# Reading an antibody interface with a staphylococcal LSM domain protein

The target is an LSM domain protein from Staphylococcus, and the binder is an antibody Fv.

Target sequence: MYLYDYIGKNVKVETNDGRTFEGRAIGVDDDDDNESGYYSLNIKLNKKDNFIIDLDEPEITSIEIIN

Starting binder: VH: QVQLQQSGPELVRPGVSVKISCKGSGYTFAGYLMHWVKQSHAESLEWIGVIIAVDGETNYNQKFKDKATMTVDISSSTAYLELARLTSEDSAIYYCARITVIGFAFAYWGQGTLVTVSS VL: DIVMTQTPKFLLVSAGDKVTITCKASQSVKNYLTWYQQKPGQSPKLLIYYAKTRAAGVPDRFTGSGYGTDFTFTISTVQAEDLAVYFCQQRKERPLTFGGGTKVEIK

The predicted pose of the binder on its target:
């Protein structure tokens, strides 16, 4: 349930493969609805025109609210 | 390294309020959330709620919504827990805690603040 | 609220014994289960998250298992410094809830 607190916030996220993403957290996919079986965070990326990424909870190694 | 430093113990009379502080250091305070946890004699651990440091948005355990008020002061990197109209049931150790993102578990805890409501 | 029932409440053991602690959830929490250790006079310390994964720096003798409603925490060869209260915690749903704790003493 922790990912829901980020909805509506601008975030900087690091993943276990070393990549970083910045954008607006716009939603959370329920772990019952995901193929992975984990909660996932939906981020609308700042640098790409309306591009949305989904990150499973275990992929995330850092998340910080920015601005 | 992340550190959470809480205010000292409180000995208070029934019916008054107390305000506990938790100062965060070693990280960007405004970028994270702060949780509060009660450890009472009769119960092991109870989650009080969470506050988002950047904007003060809160989510309370319904059990505590009429007892506890969480606030933050970003300029001092300090979170606060205020407990109203104290009774003996409020006597407990109160912790601030922050999650580690790896596993979303409470990896960082303050040292605890003992609140004793005198009989 | 999801109720976490933790057993036993108390264990008196000898150094080298195996310790087994059970945590049962009133409804499925999947693997969103965490184990904490609290030594006397200290704050809780994270041991295990996602039911089975040891936190960084946690010795191999501490293990977790389970999924859904039934979870087990084990200390394979208990040591004197393992004297503590152990708690399970679920984070599948709010409010976050903890087990009632298991006090482990070493004779």
């Amino acid at each position: 349930m922790y990912l829901y607190d980020y909805i509506g916030k601008n975030v900087k996220v690091e993943t276990n493969d070393g990549r970083t993403f910045e954008g607006r957290a716009i939603g959370v996919d329920d772990d019952d609805d995901n193929e992975s079986g984990y909660y996932s965070l939906n981020i609308k990326l700042n640098k790409k025109d309306n591009f949305i990424i989904d990150l499973d909870e275990p992929e995330i190694t850092s998340i910080e609210i920015i601005n | 390294q992340v550190q959470l430093q809480q205010s000292g113990p409180e000995l208070v009379r029934p019916g008054v309020s107390v305000k506990i502080s938790c100062k965060g250091s070693g990280y960007t305070f405004a970028g994270y959330l702060m949780h509060w946890v009660k450890q009472s004699h009769a119960e092991s651990l109870e989650w009080i709620g969470v506050i988002i440091a950047v904007d003060g948005e809160t989510n309370y355990n319904q059990k505590f919504k009429d007892k506890a008020t969480m606030t933050v002061d970003i300029s001092s990197s300090t979170a606060y827990l205020e407990l109203a109209r104290l009774t003996s049931e409020d006597s407990a150790i109160y912790y601030c805690a922050r999650i580690t993102v790896i596993g979303f578990a409470f990896a960082y805890w303050g040292q605890g603040t003992l609140v004793t409501v005198s009989s | 609220d999801i109720v976490m029932t933790q057993t036993p409440k108390f264990l008196l053991v000898s150094a080298g014994d195996k310790v087994t602690i059970t945590c049962k959830a009133s409804q499925s929490v999947k693997n969103y289960l965490t184990w904490y250790q609290q030594k006397p006079g200290q704050s809780p310390k994270l041991l295990i998250y996602y039911a089975k994964t040891r936190a960084a720096g946690v010795p191999d003798r501490f293990t977790g298992s389970g999924y859904g409603t039934d979870f087990t925490f084990t200390i394979s060869t208990v040591q004197a410094e393992d004297l503590a209260v152990y708690f399970c915690q679920q984070r599948k749903e709010r409010p976050l809830t903890f087990g009632g704790g298991t006090k482990v003493e070493i004779k």

The site spans the target's N-terminal region (M1 to K9), a stretch including D31, D32, Y38 and Y39, and the C-terminal region from E57 onward. Binder residues are always marked VH or VL, and unmarked residues are the target's. Numbering is sequential along each chain.

All structures and interface outcomes here are computed predictions, not measurements. Each trial is compared with the parent sequence, the best design so far.

## Trial 1

Problem: VH I102 grazes T61, while VL Y50 lies against Y38 and P58 and hydrogen-bonds to E57. What follows from VH I102->F with VL Y50->L?

Solution: The pair underperforms in silico. VH F102 rests on T61, but VL L50 only brushes P58, and contacts with M1 and Y2 weaken elsewhere. Losing the tyrosine may be the cost, though neither replacement is tested alone.

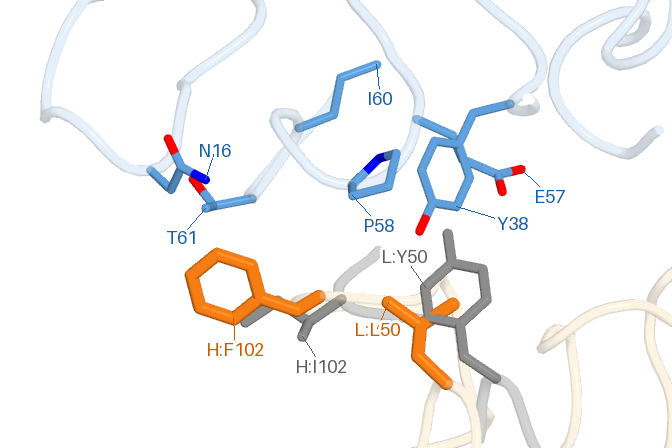
VL Y50->L and VH I102->F near Y38, E57, P58 and T61, with old side chains gray, new ones orange and target residues blue. Dashes in these pictures mark polar contacts in a single prediction; the text goes by what most predictions agree on, which may be fewer bonds.

## Trial 2

Problem: VL R91 contacts Y2, forms a salt bridge with E57 and shares a backbone hydrogen bond with M1. How does VL R91->S fare alongside VH I102->L, which grazes T61 in the parent sequence?

Solution: The score is essentially unchanged. VL S91 disengages, but VH L102 settles against T61 and VL Y32 picks up E57, perhaps compensating. The parent sequence stays.

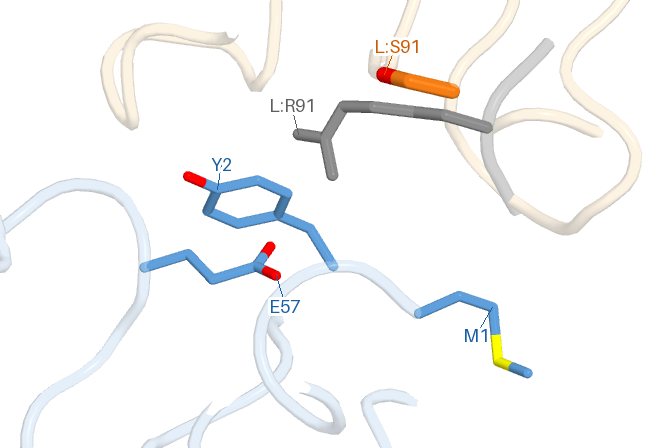
VL R91->S beside M1, Y2 and E57.

## Trial 3

Problem: VH Y32 leans on E64, and VL K30 forms a salt bridge with D32. What do VH Y32->R and VL K30->N do?

Solution: Together they are predicted to destabilize the complex severely. The variant cannot be placed reliably, so its contacts are unknown. Losing the ring, the lysine's charge or both could be responsible.

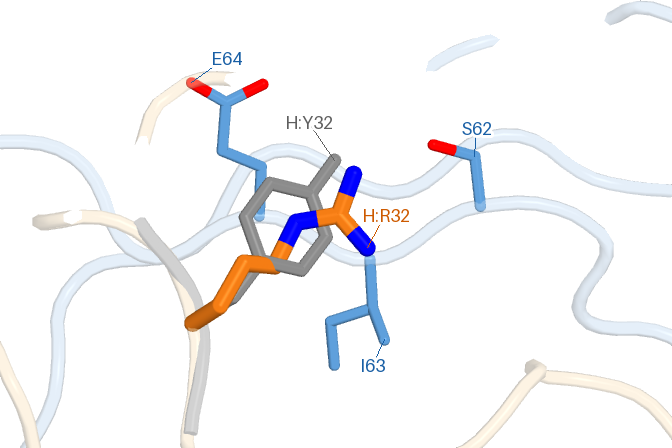
VH Y32->R near S62, I63 and E64, with the variant overlaid on the parent sequence's pose.

## Trial 4

Problem: VH A105 has no lasting target contact, and VL N31 hydrogen-bonds to Y38. Do VH A105->T and VL N31->Q matter?

Solution: The variant ties in silico and is not adopted. VH T105 stays disengaged, while the longer VL Q31 touches Y38 and bonds to the G37 backbone, apparently an even exchange.

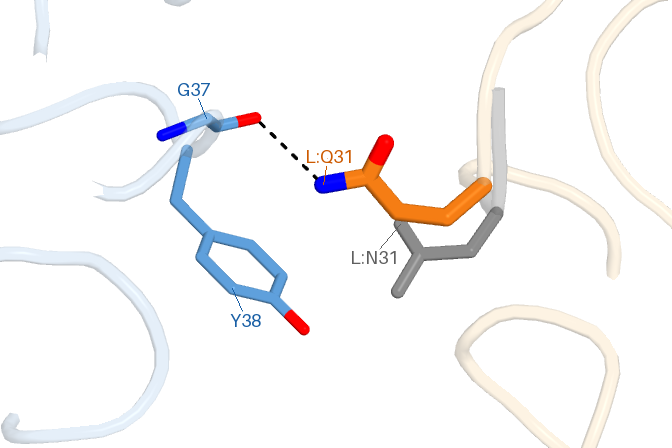
VL N31->Q beside G37 and Y38.

## Trial 5

Problem: VH I99 sits against Y2. What is the effect of VH I99->L?

Solution: It is expected neither to help nor to hurt, so the parent sequence stands. VH L99 has no consistent target contact, suggesting that this touch on Y2 contributes little.

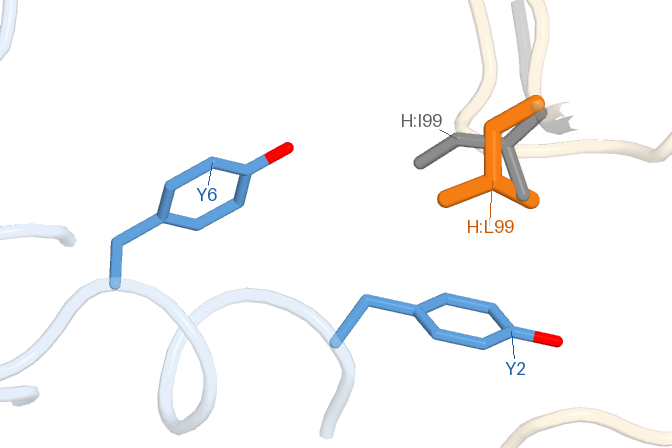
VH I99->L near Y2 and Y6.

## Trial 6

Problem: VH I102 skims T61, while VL Y32 lies against Y39 and hydrogen-bonds to its backbone. How do VH I102->N and VL Y32->V compare?

Solution: This variant is inferior by the score. VH N102 still skims T61, but VL V32 loses the target, and VL R91 releases M1 and E57. The tyrosine may support this whole patch, although the pairing leaves that uncertain.

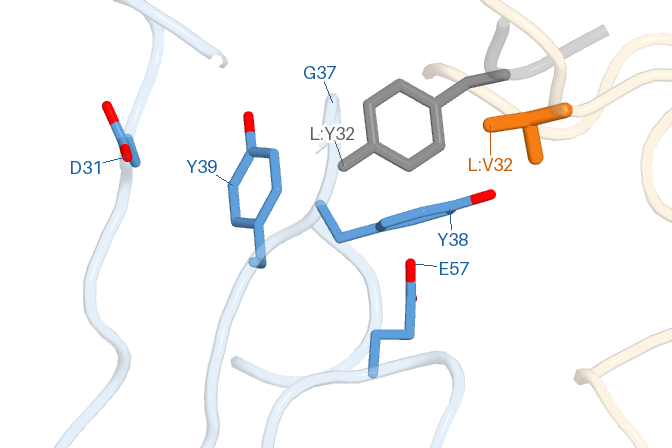
VL Y32->V near Y38, Y39 and E57.

## Trial 7

Problem: VL L96 touches Y2. What happens with VL L96->P?

Solution: Proline is predicted to stabilize the complex, and this variant becomes the parent sequence. VL P96 nestles against both M1 and Y2. Its compact ring probably fits the target's N-terminus well enough to outweigh the lost backbone bond between VL R91 and M1.

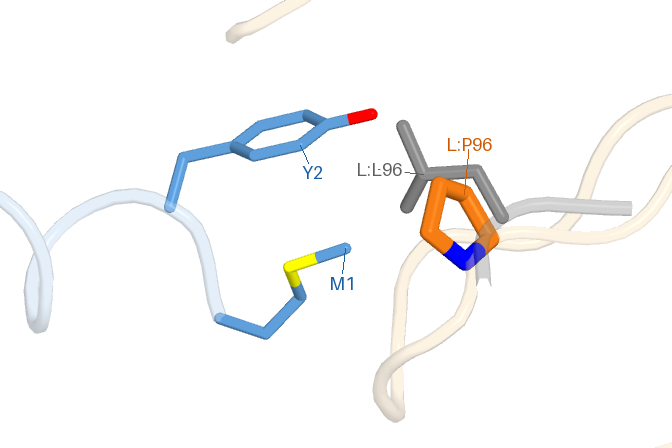
VL L96->P beside M1 and Y2.

## Trial 8

Problem: VH Y32 contacts E64. VL K92 now forms a salt bridge with D31, and its backbone bonds to Y39. What comes of VH Y32->K with VL K92->Y?

Solution: The pair underperforms by a wide margin in silico. VH K32 trades E64 for a hydrogen bond to the I63 backbone, and VL Y92 rests on Y39, leaving D31. Both a lost ring and a lost charge are plausible causes.

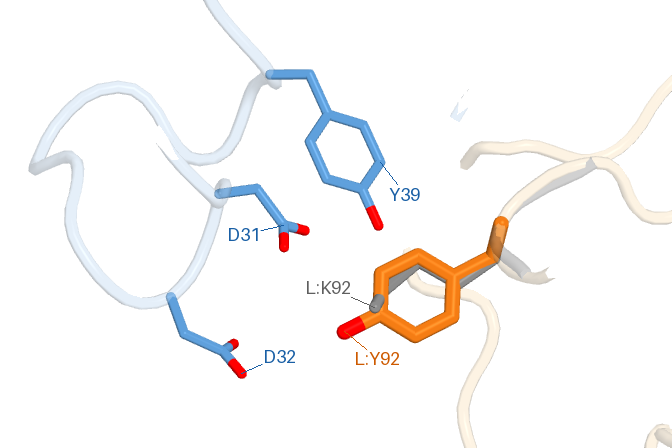
VL K92->Y near D31, D32 and Y39.

## Trial 9

Problem: VH G31 shares a backbone hydrogen bond with I65. What does VH G31->A change?

Solution: By the score, next to nothing, and it is not kept. VH A31 retains the bond and touches E64, which also gains a hydrogen bond from VH Y32. These added contacts bring no evident benefit.

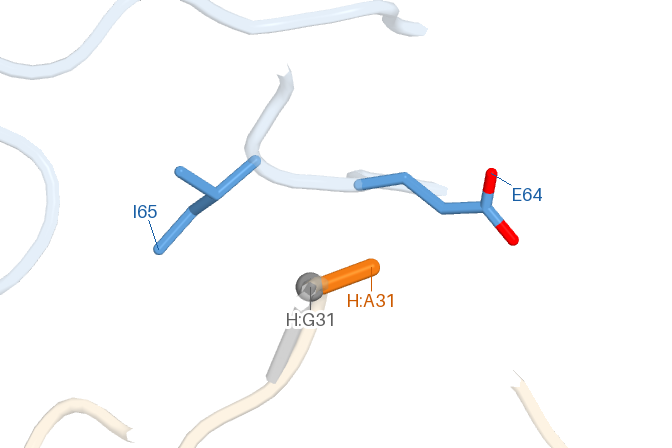
VH G31->A beside E64 and I65.

## Trial 10

Problem: VL K92 pairs with D31 through its side chain and Y39 through its backbone. How does VL K92->S perform?

Solution: Serine is expected to hurt. The backbone bond survives, but the D31 contact and salt bridge vanish. As the only replacement, it suggests that this acidic patch favors a long, positive side chain.

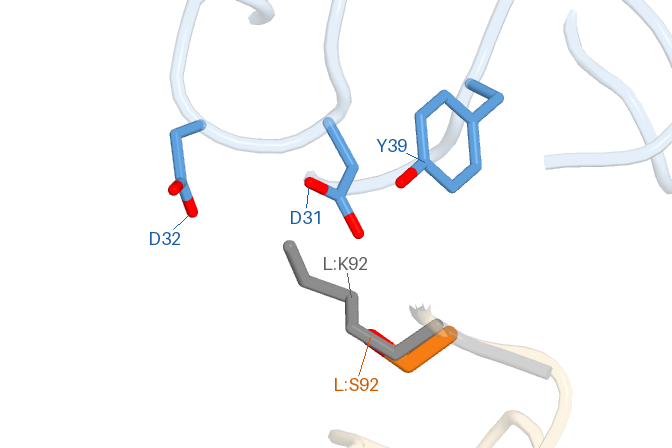
VL K92->S near D31, D32 and Y39.

## Trial 11

Problem: VH I99 touches Y2, and VL K92 forms a salt bridge with D31. What results from VH I99->L plus VL K92->R?

Solution: The combination outperforms the parent sequence in silico and takes its place. VH L99 contacts Y2, VL R92 bridges both D31 and D32, and VL K30 gains a bond to the G37 backbone. Since VH I99->L alone was neutral in an earlier background, arginine's broad charged group is the likelier contributor.

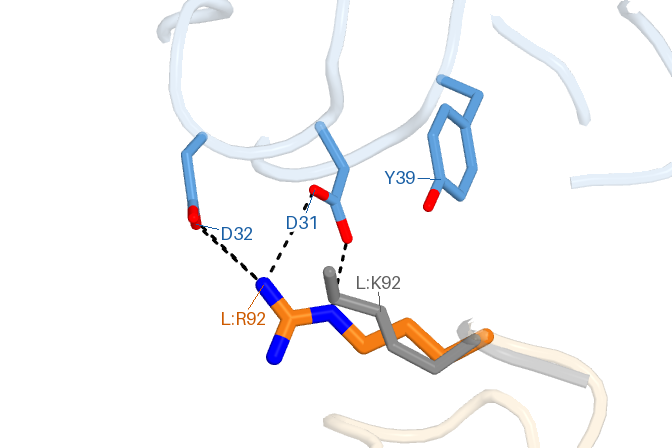
VL K92->R near D31, D32 and Y39.

## Trial 12

Problem: VH I102 now rests on T61, and VL E93 brushes M1. Where do VH I102->P and VL E93->K lead?

Solution: The variant is superior by the score, and both replacements carry forward. VH P102 only grazes I60 and T61, and VL K93 only M1 and Y39. Nearby, VH F104 gains I63 while VH V101 loses I60. These contacts explain little; a stiffer loop or a more positive charge facing an acidic target might contribute.

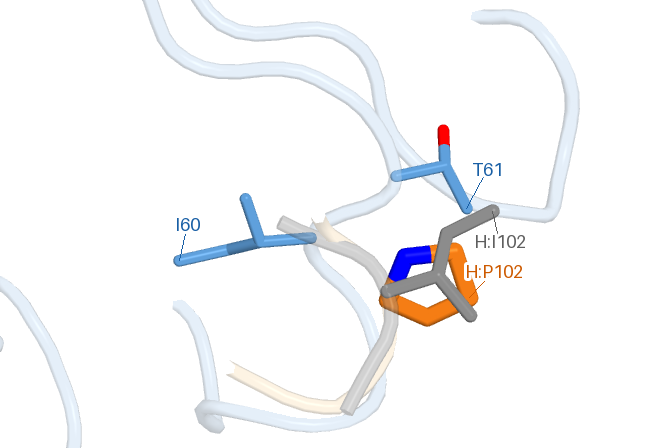
VH I102->P beside I60 and T61.

## Trial 13

Problem: VH G31 bonds to the I65 backbone, and VH L33 sits against D5 and Y6. What is predicted for VH G31->W with VH L33->N?

Solution: They are expected to hurt badly. VH W31 keeps the bond and contacts E64 and I65, whereas VH N33 merely skims D5, Y6 and I65. Lost hydrophobic packing on the helix is a likely cause, though tryptophan's bulk cannot be excluded.

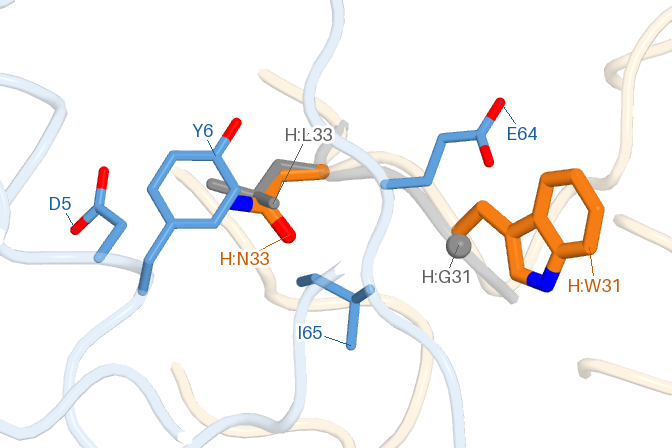
VH G31->W and VH L33->N near D5, Y6, E64 and I65.

## Trial 14

Problem: VH A30 grazes I65, and VL R92 bridges D31 and D32. How do VH A30->L and VL R92->S fare?

Solution: The modelled complex is destabilized. VH L30 still only grazes I65, VL S92 loses the salt bridges, and VL K30 releases G37. Together with trial 10, this points to the missing charge.

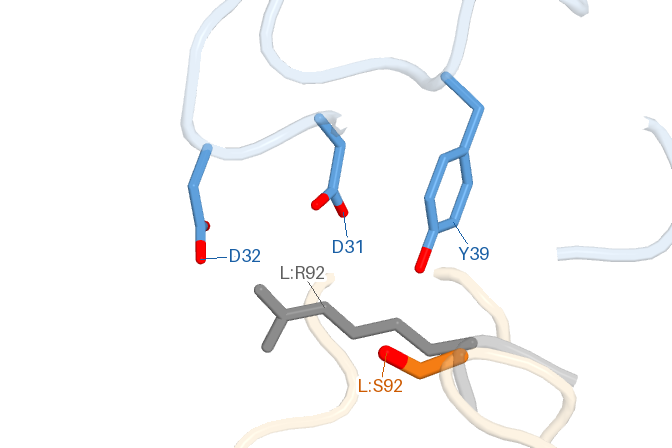
VL R92->S near D31, D32 and Y39.

## Trial 15

Problem: VL Y50 contacts Y38 and P58 and hydrogen-bonds to E57. VL R91 touches Y2 and forms a salt bridge with E57. What do VL Y50->F and VL R91->I yield?

Solution: They underperform in silico. VL F50 keeps the ring contacts, and VL I91 touches Y2 and bonds to the M1 backbone, but neither holds E57. VL Y32 steps in, apparently not enough. Since VL R91->S was tolerated in trial 2, the missing hydroxyl or the combined loss may be responsible.

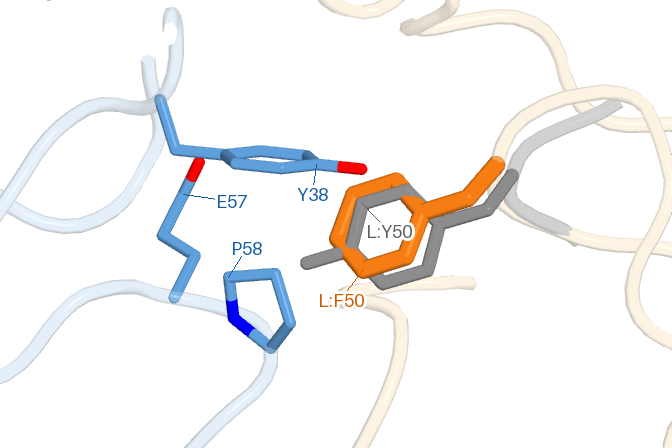
VL Y50->F beside Y38, E57 and P58.

## What this target wants

The best design comes from trial 12 and carries VH I99->L, VH I102->P, VL K92->R, VL E93->K and VL L96->P. It is far superior to the start by the score, with a confidently predicted interface.

Final binder: VH: QVQLQQSGPELVRPGVSVKISCKGSGYTFAGYLMHWVKQSHAESLEWIGVIIAVDGETNYNQKFKDKATMTVDISSSTAYLELARLTSEDSAIYYCARLTVPGFAFAYWGQGTLVTVSS VL: DIVMTQTPKFLLVSAGDKVTITCKASQSVKNYLTWYQQKPGQSPKLLIYYAKTRAAGVPDRFTGSGYGTDFTFTISTVQAEDLAVYFCQQRRKRPPTFGGGTKVEIK

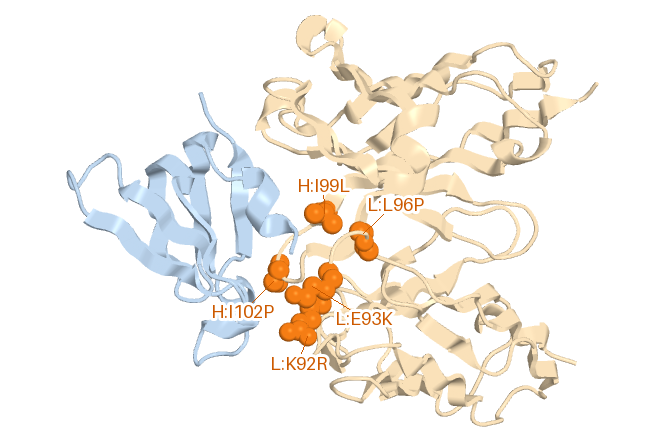
The whole final complex, with the target pale blue, the binder pale orange and side chains that differ from the start as orange spheres.

The predictions favor a long positive side chain at VL 92, facing D31 and D32 alongside VL K30, and a compact proline at VL 96 against M1 and Y2. These positions have the clearest single-replacement evidence. Paired trials support keeping tyrosines at VL 50, VL 32 and VH 32, which meet E57, Y39 and E64 respectively, and a hydrophobic VH L33 against D5 and Y6. VH P102 and VL K93 are favored together, for uncertain reasons.

The modelled interface also uses VH V101 and VH F104 for nonpolar contacts, VH D55 and VH E57 against K9, and VL R94 against D5, though no trial varies them.

The predictions argue against removing the charge at VL 92, replacing those tyrosines, or making VH 33 polar while enlarging VH 31. Extra contacts alone do not ensure a better predicted complex.